Biochemist: The target is the bacterial peptide methionine sulfoxide reductase MsrA: MEKEAIFAGGCFWCIEAAFVDMEGVLEVTSGYTDHYEAVKVVYDPDKVAYEKLLERFWQQIDPTDPNGQFADVGPQYRTAIFYADDAQKRAAEKSRDELDRSGKFEEPIVTEILPVGEFYPAEDYHQEYYRKNPTHYKLYKAGSGREGYIKKTWGKD

The starting design is a 91-residue minibinder: QTYSKEEIKEMIKEAVREILKKMPDVDEEEVEEIVEIVVEVAEEVGPDDSFEELAEKVAEKAGNDPDLARVVMALLVNAMRKIAEKKLANQ

Predicted complex (target, then binder):
Amino acid sequence: MEKEAIFAGGCFWCIEAAFVDMEGVLEVTSGYTDHYEAVKVVYDPDKVAYEKLLERFWQQIDPTDPNGQFADVGPQYRTAIFYADDAQKRAAEKSRDELDRSGKFEEPIVTEILPVGEFYPAEDYHQEYYRKNPTHYKLYKAGSGREGYIKKTWGKD
Amino acid sequence: QTYSKEEIKEMIKEAVREILKKMPDVDEEEVEEIVEIVVEVAEEVGPDDSFEELAEKVAEKAGNDPDLARVVMALLVNAMRKIAEKKLANQ
């Protein structure tokens, strides 16, 4: 049975691209929830665990930035994990605690863990932006500083 | 440590070029086209412009193409950040 996971990590072009090629991920939709830019990930829990989606998400964001993500400043670009049930909530909290205890970051982790609300898909031209507009996508990811941050913090990905 | 408006424009231009030249998939013509748009926005930035006012100017210079506007905004913000870093290093 399909499940849904919702993540806010700043620019949804970049966050959508991060999930689209994962085995067990069936669909990724860019959109908005609670005024955040976010993605909705539809996945097969028999093929990919929610914890693997969390690992991928943490690798895409600066979880210590309270004001946005990279070049995107504003509350709609803050980071959050939106849980659909208690199992997702506990997994998200556990992953955040483990990351915080790892000592990887010099500043506190500020990524919020929030209950899921209504998700509003973005306009079609935003969907699969990394594929439809690969030059613009690559320019944005590099120009914003996200690509350099990921390489510095996590190595190759 | 005070820079003229013209010096700031050249620093933005060079910073954007530095960011984009590290990308093997972007050719020189695309780099220069984007640099020109960023510089045109920078010419209209006032010293007290809010983030919203900056976003409006970016949207106009990007021809109301929201995808291009997002790219231009990201590059401008990153370039301004790099310039601020250079100012600190030179003090």

Structural biologist: The structures and binding effects here are all computed, and would need experiments to confirm them.

Biochemist: For the first round, what would you expect if I34->F were applied to the binder?

Structural biologist: Expect weaker binding, probably. I34, in the binder's second helix, rests against target L139. With phenylalanine there is no reliable model of the complex, so I can only infer that the ring is too bulky for this spot. The starting design remains the parent, the best design so far on which each round builds.

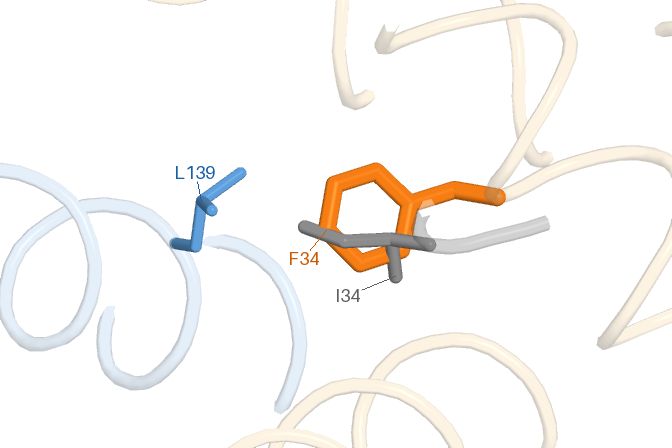
I34->F beside target L139, with the old side chain in gray, the new one in orange and target residues in blue. These views use one predicted model apiece and draw its polar contacts as dashes; the text goes by what most predictions agree on, which may be fewer bonds.

Biochemist: Is L75->R likely to be harmful to binding?

Structural biologist: Yes, likely harmful. L75, in the binder's fourth helix, lies against target G143, and the arginine variant cannot be placed on the target with confidence. Glycine has no side chain to pair with a charge, so arginine may be giving up water for little return. We keep leucine.

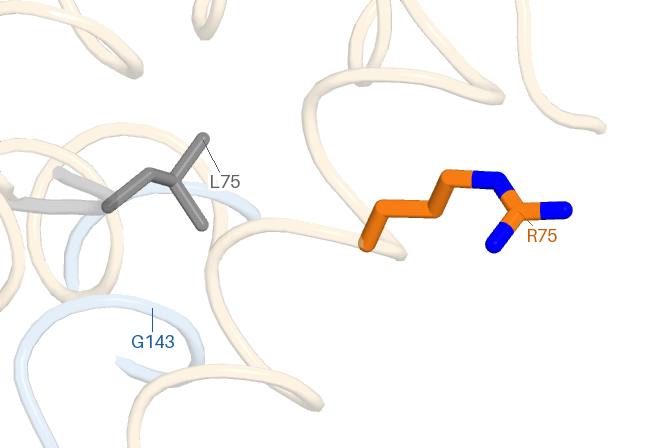
L75->R near target G143, with the variant overlaid on the parent's pose.

Biochemist: What is your best estimate of whether V71->Y strengthens, weakens or preserves binding?

Structural biologist: It weakens it, by this estimate. V71, also in the fourth helix, touches target H136. The variant's placement is uncertain, but a large ring plausibly crowds a site that suits compact valine. The parent stands.

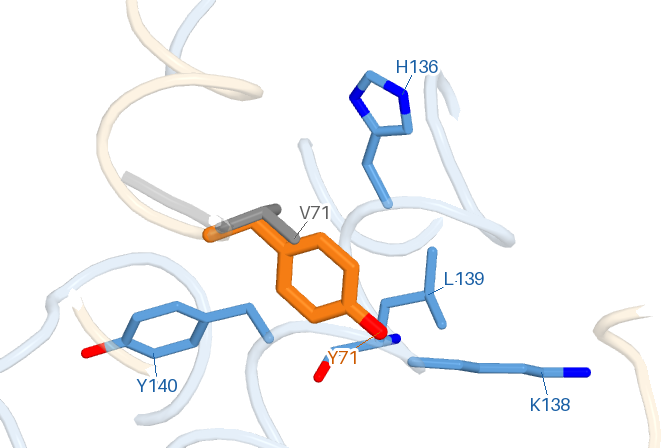
V71->Y overlaid on the parent's pose, among target H136, K138, L139 and Y140.

Biochemist: Are P66->V and V71->N together likely to make the binder stickier?

Structural biologist: No, likely less sticky. In the parent's fourth helix, P66 only grazes target Y125, while V71 meets target H136. No dependable bound arrangement emerges for the pair. Burying a polar amide could be costly, and replacing proline could alter the helix, but I can't separate those effects. Neither mutation is kept.

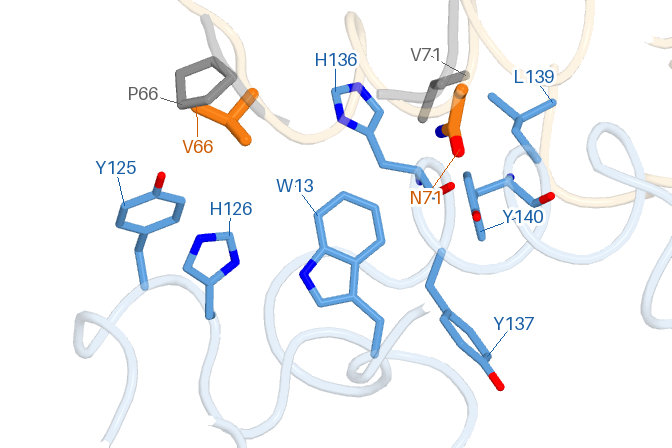
P66->V and V71->N overlaid on the parent's pose, near target W13, Y125, H136, L139 and Y140.

Biochemist: How does L75->F fare against the parent?

Structural biologist: It fares far better in the prediction. Leucine reaches only target G143, whereas phenylalanine covers both G143 and L139. A glycine leaves a shallow hollow on a helix, and the flat ring probably fills it while burying the neighboring leucine.

Elsewhere, binder V31 takes over from binder L20 against target L139, and binder N78 shifts its packing from target G143 to S144. This variant becomes the parent.

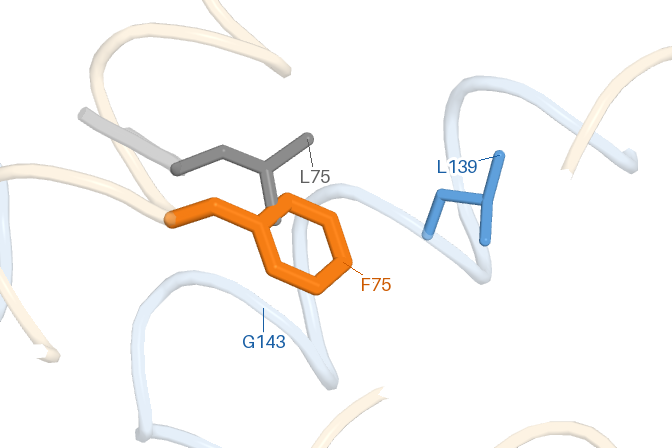
L75->F with target L139 and G143.

Biochemist: What would you expect from F51->Y?

Structural biologist: Expect stronger binding, probably. F51, in the binder's third helix, touches target V73 in the starting design but has no consistent contact in the current parent. Tyrosine leans on V73 and hydrogen bonds to the backbone of target A71. Loops often leave backbone groups available, so the added hydroxyl seems to anchor the ring. Y51 is carried forward.

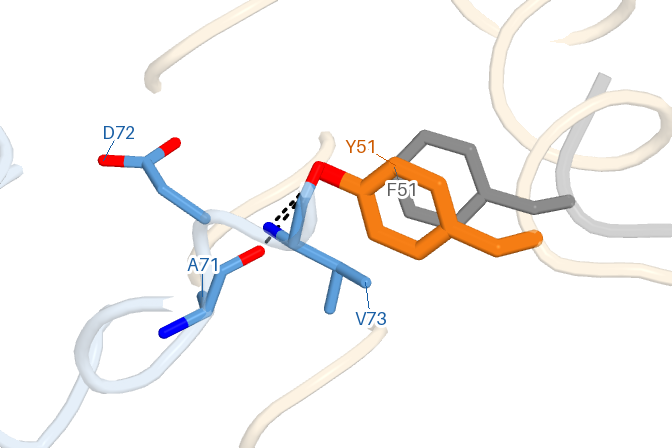
F51->Y beside target A71, D72 and V73.

Biochemist: Is R81->Q likely to do harm?

Structural biologist: No, it is likely neutral. R81, in the binder's fourth helix, sits against target F70 and hydrogen bonds to its backbone. Glutamine keeps the bond and loses the packing, which suggests that the packing adds little. The parent keeps arginine.

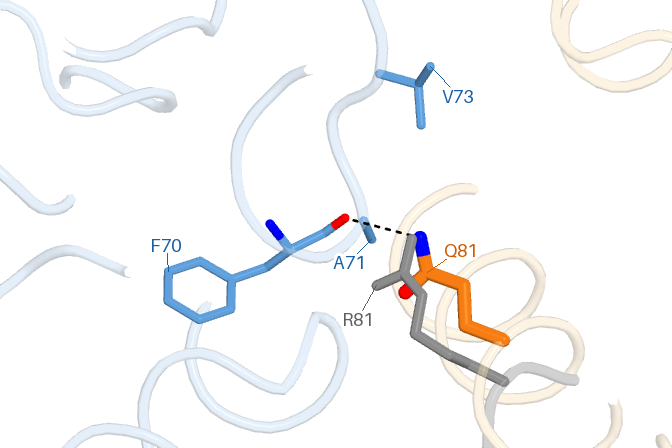
R81->Q near target F70, A71 and V73.

Biochemist: By your estimate, does V31->T strengthen, weaken or preserve binding?

Structural biologist: It strengthens it, by this estimate. Both side chains touch target L139 from the binder's second helix, and threonine is much like valine with a hydroxyl replacing a methyl. In the nearby binder loop, M23 gains contact with target L139 and A142, and D27 with target T135.

Binder K22 also no longer sits near the like charge of target K151. Against that, binder I19 loses target L139, and binder D25 loses its salt bridge to target K138. The benefit may come from this resettling, since the direct contact doesn't explain it. T31 joins the parent.

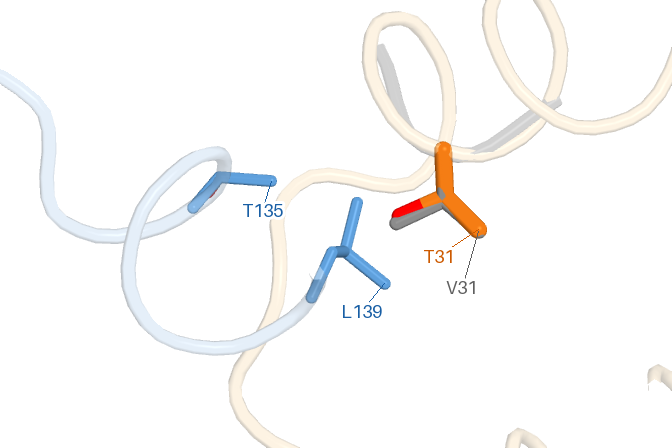
V31->T with target T135 and L139.

Biochemist: Is R70->M likely to make the binder stickier?

Structural biologist: No, binding is likely unchanged. R70 extends from the binder's fourth helix to target C11, W13 and Y140, forming salt bridges with target E37 and D72. Methionine retains only the aromatic partners.

Meanwhile binder D67 gains hydrogen bonds to target Y125 and Y129 and touches H136, while binder V26 and D27 let go of target K138 and T135. Gains may offset losses, and salt bridges often yield little once the cost of shedding water is paid. R70 stays.

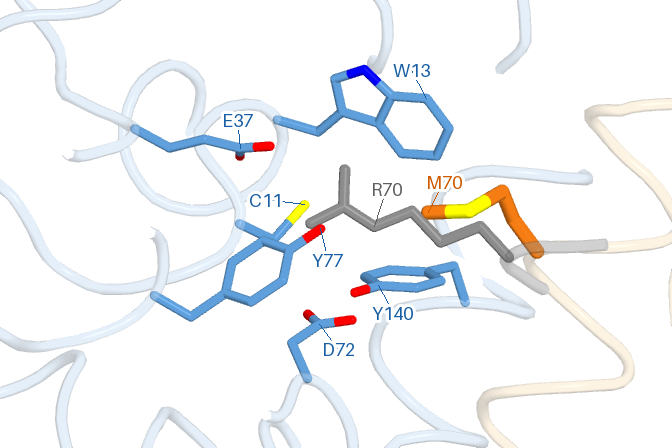
R70->M among target C11, W13, E37, D72, Y77 and Y140.

Biochemist: How does a variant with both I19->A and D27->A fare?

Structural biologist: It is predicted to fare worse. I19, in the binder's first helix, covers target A142 and G143. Binder D27, in the loop, rests on target T135 and makes a backbone hydrogen bond to it. Neither alanine holds a lasting contact. Binder E30 also loses its hold on T135, and binder V26 trades target K138 for L139.

A restored salt bridge from binder D25 to target K138 and a hydrogen bond from binder D67 to target Y125 apparently don't compensate. Either truncation could be responsible, and both are dropped.

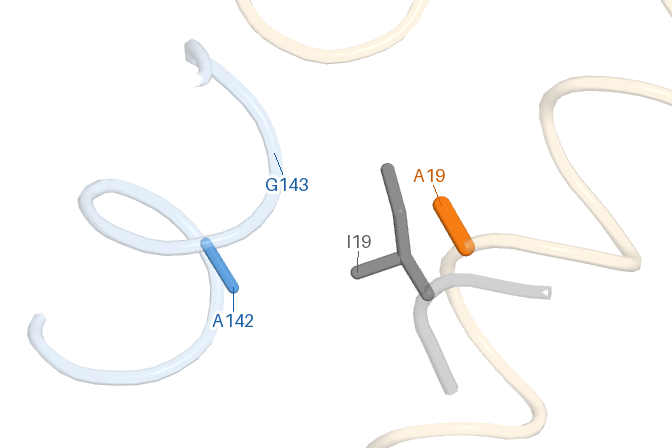
I19->A beside target A142 and G143.

Biochemist: What would you expect if V26->L and D67->L were applied together?

Structural biologist: Probably stronger binding. In the binder's loop, V26 touches target K138, and the longer leucine reaches L139 too. In the fourth helix, binder D67 lies against target W13 and Y129, while L67 lies against W13 and Y125. Those aromatic rings may prefer a hydrocarbon neighbor to a carboxylate.

The pair comes out ahead even though binder D27 loses its backbone bond to target T135 and binder V71 loses target H136. I can't credit either mutation alone, and both enter the parent.

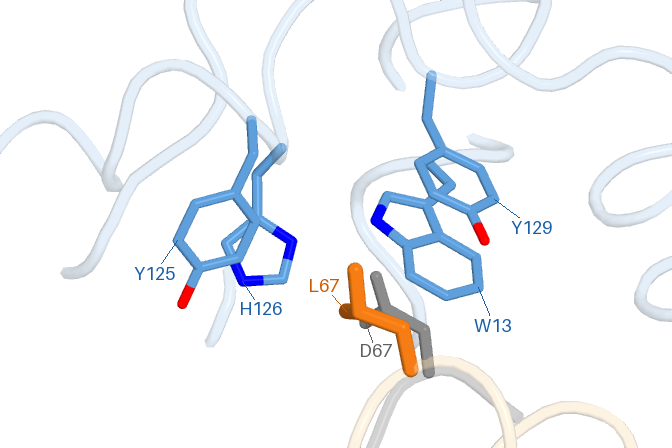
D67->L among target W13, Y125, H126 and Y129.

Biochemist: On this parent, is R81->Q likely to be harmful?

Structural biologist: No, likely neutral again. Arginine and glutamine both hydrogen bond to the backbone of target F70, so a neutral donor seems to serve as well as a charged one. R81 remains.

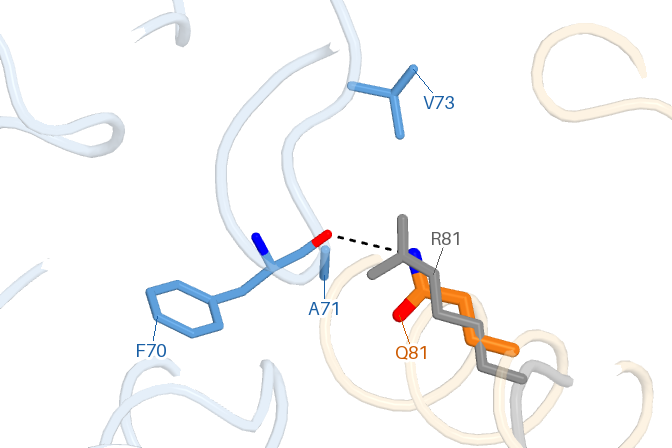
R81->Q with target F70, A71 and V73.

Biochemist: Would you estimate that L26->I strengthens, weakens or preserves binding?

Structural biologist: It preserves it, by this estimate. Isoleucine keeps the loop's contact with target L139 and exchanges target K138 for T135. At this size, the branching of the aliphatic side chain appears to matter little. We keep leucine.

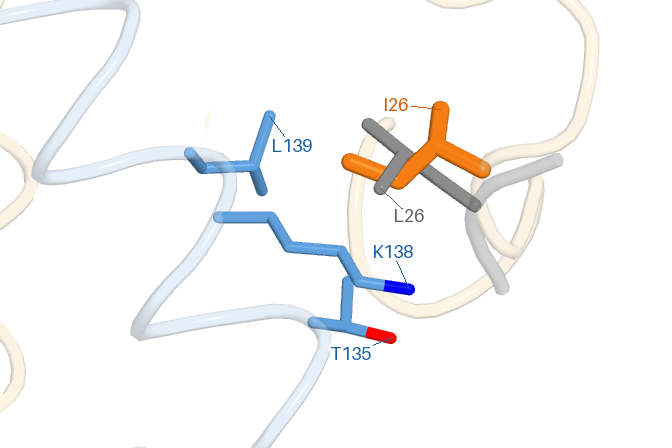
L26->I near target T135, K138 and L139.

Biochemist: Is the reversal F75->L likely to make the binder stickier?

Structural biologist: No, likely less sticky. Leucine still meets target G143 but falls short of L139. Binder I19, T31 and N78 also lose their packing against target A142, L139 and S144, respectively.

Some contacts return, including hydrogen bonds from binder D27 to target T135 and from binder Y51 to target A71, but they seem insufficient. This supports the idea that the ring helps seat its neighbors, and F75 stays.

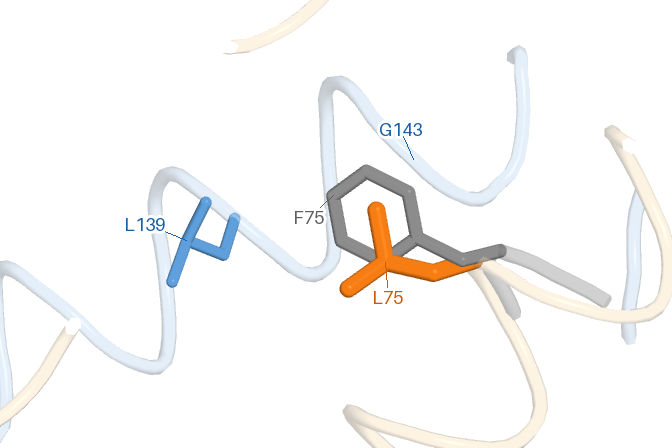
F75->L with target L139 and G143.

Biochemist: Briefly, how does Y51->K compare with the parent?

Structural biologist: It fares about equally in the prediction. In this parent, Y51 touches target V73 and hydrogen bonds to that residue's backbone. Lysine keeps just the bond. Tyrosine and lysine can both donate a hydrogen bond and phenylalanine cannot, so I infer that the donor matters more than the ring. Y51 is retained.

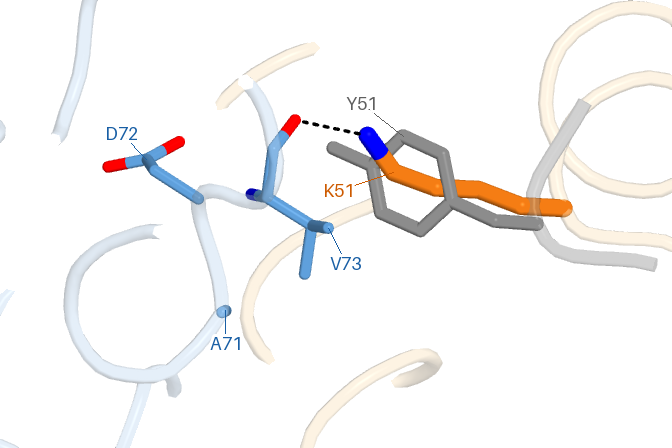
Y51->K beside target A71, D72 and V73.

Biochemist: What should I expect from L68->T?

Structural biologist: Expect roughly unchanged binding. Either side chain only brushes target H136 from the binder's fourth helix, so the position looks peripheral. Binder I19, D27 and L67 pick up contacts with target G143, T135 and Y129, respectively, without a clear benefit. The parent is unchanged.

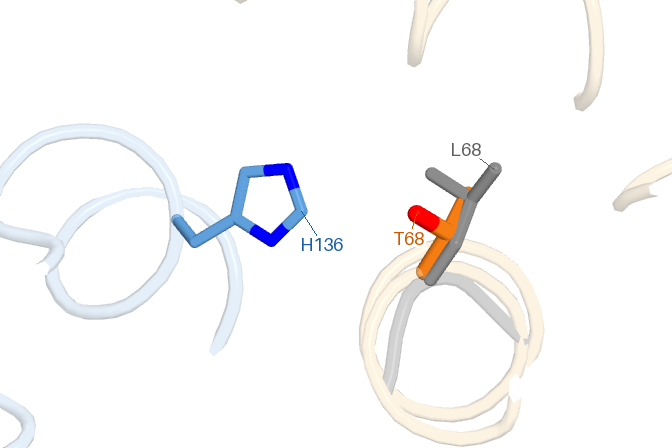
L68->T near target H136.

Biochemist: Is L26->Y likely to hurt binding?

Structural biologist: Yes, it is likely very harmful. Leucine nestles against target K138 and L139, whereas tyrosine finds no stable contact. Valine, leucine and isoleucine are all accommodated here, so the long, rigid ring probably doesn't fit between the binder's loop and the target's helix. L26 stays.

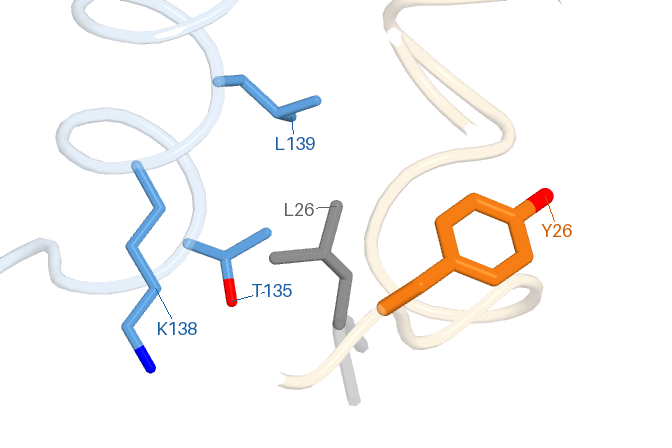
L26->Y with target T135, K138 and L139.

Biochemist: Which design comes out best overall?

Structural biologist: The one carrying V26->L, V31->T, F51->Y, D67->L and L75->F. It is predicted to bind far better than the start, with a confidently modelled interface: QTYSKEEIKEMIKEAVREILKKMPDLDEEETEEIVEIVVEVAEEVGPDDSYEELAEKVAEKAGNDPLLARVVMAFLVNAMRKIAEKKLANQ

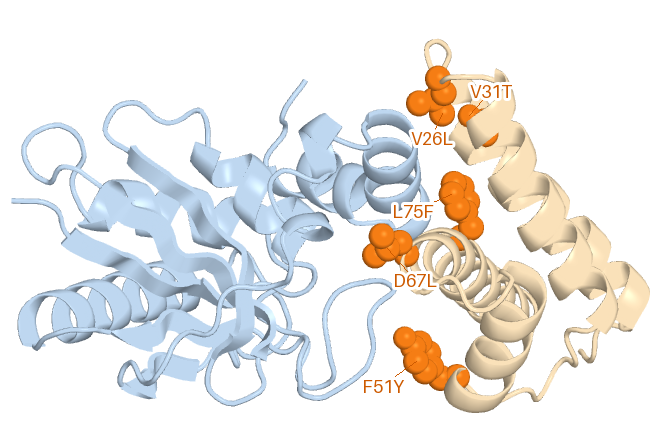
The final complex, with the target in pale blue, the binder in pale orange and the side chains that differ from the start as orange spheres.

Biochemist: So what does this target want from a binder?

Structural biologist: The predictions favor close, mostly nonpolar cover for the target's helical stretch from T135 to S144, especially L139 and G143. Phenylalanine at binder position 75 gives the clearest gain. Around it, they favor a medium aliphatic residue at 26, threonine at 31, isoleucine at 34 and valine at 71.

Along the target's F70 to V73 loop, they favor hydrogen-bond donors that reach the backbone: tyrosine or lysine at binder position 51, and arginine or glutamine at 81. Near target W13, arginine and methionine do about equally at binder position 70, and leucine at 67 is favored, though only seen to help together with L26.

They argue against aromatic rings at binder positions 26, 34 and 71, arginine at 75, pairing valine at 66 with asparagine at 71, and trimming both 19 and 27 to alanine.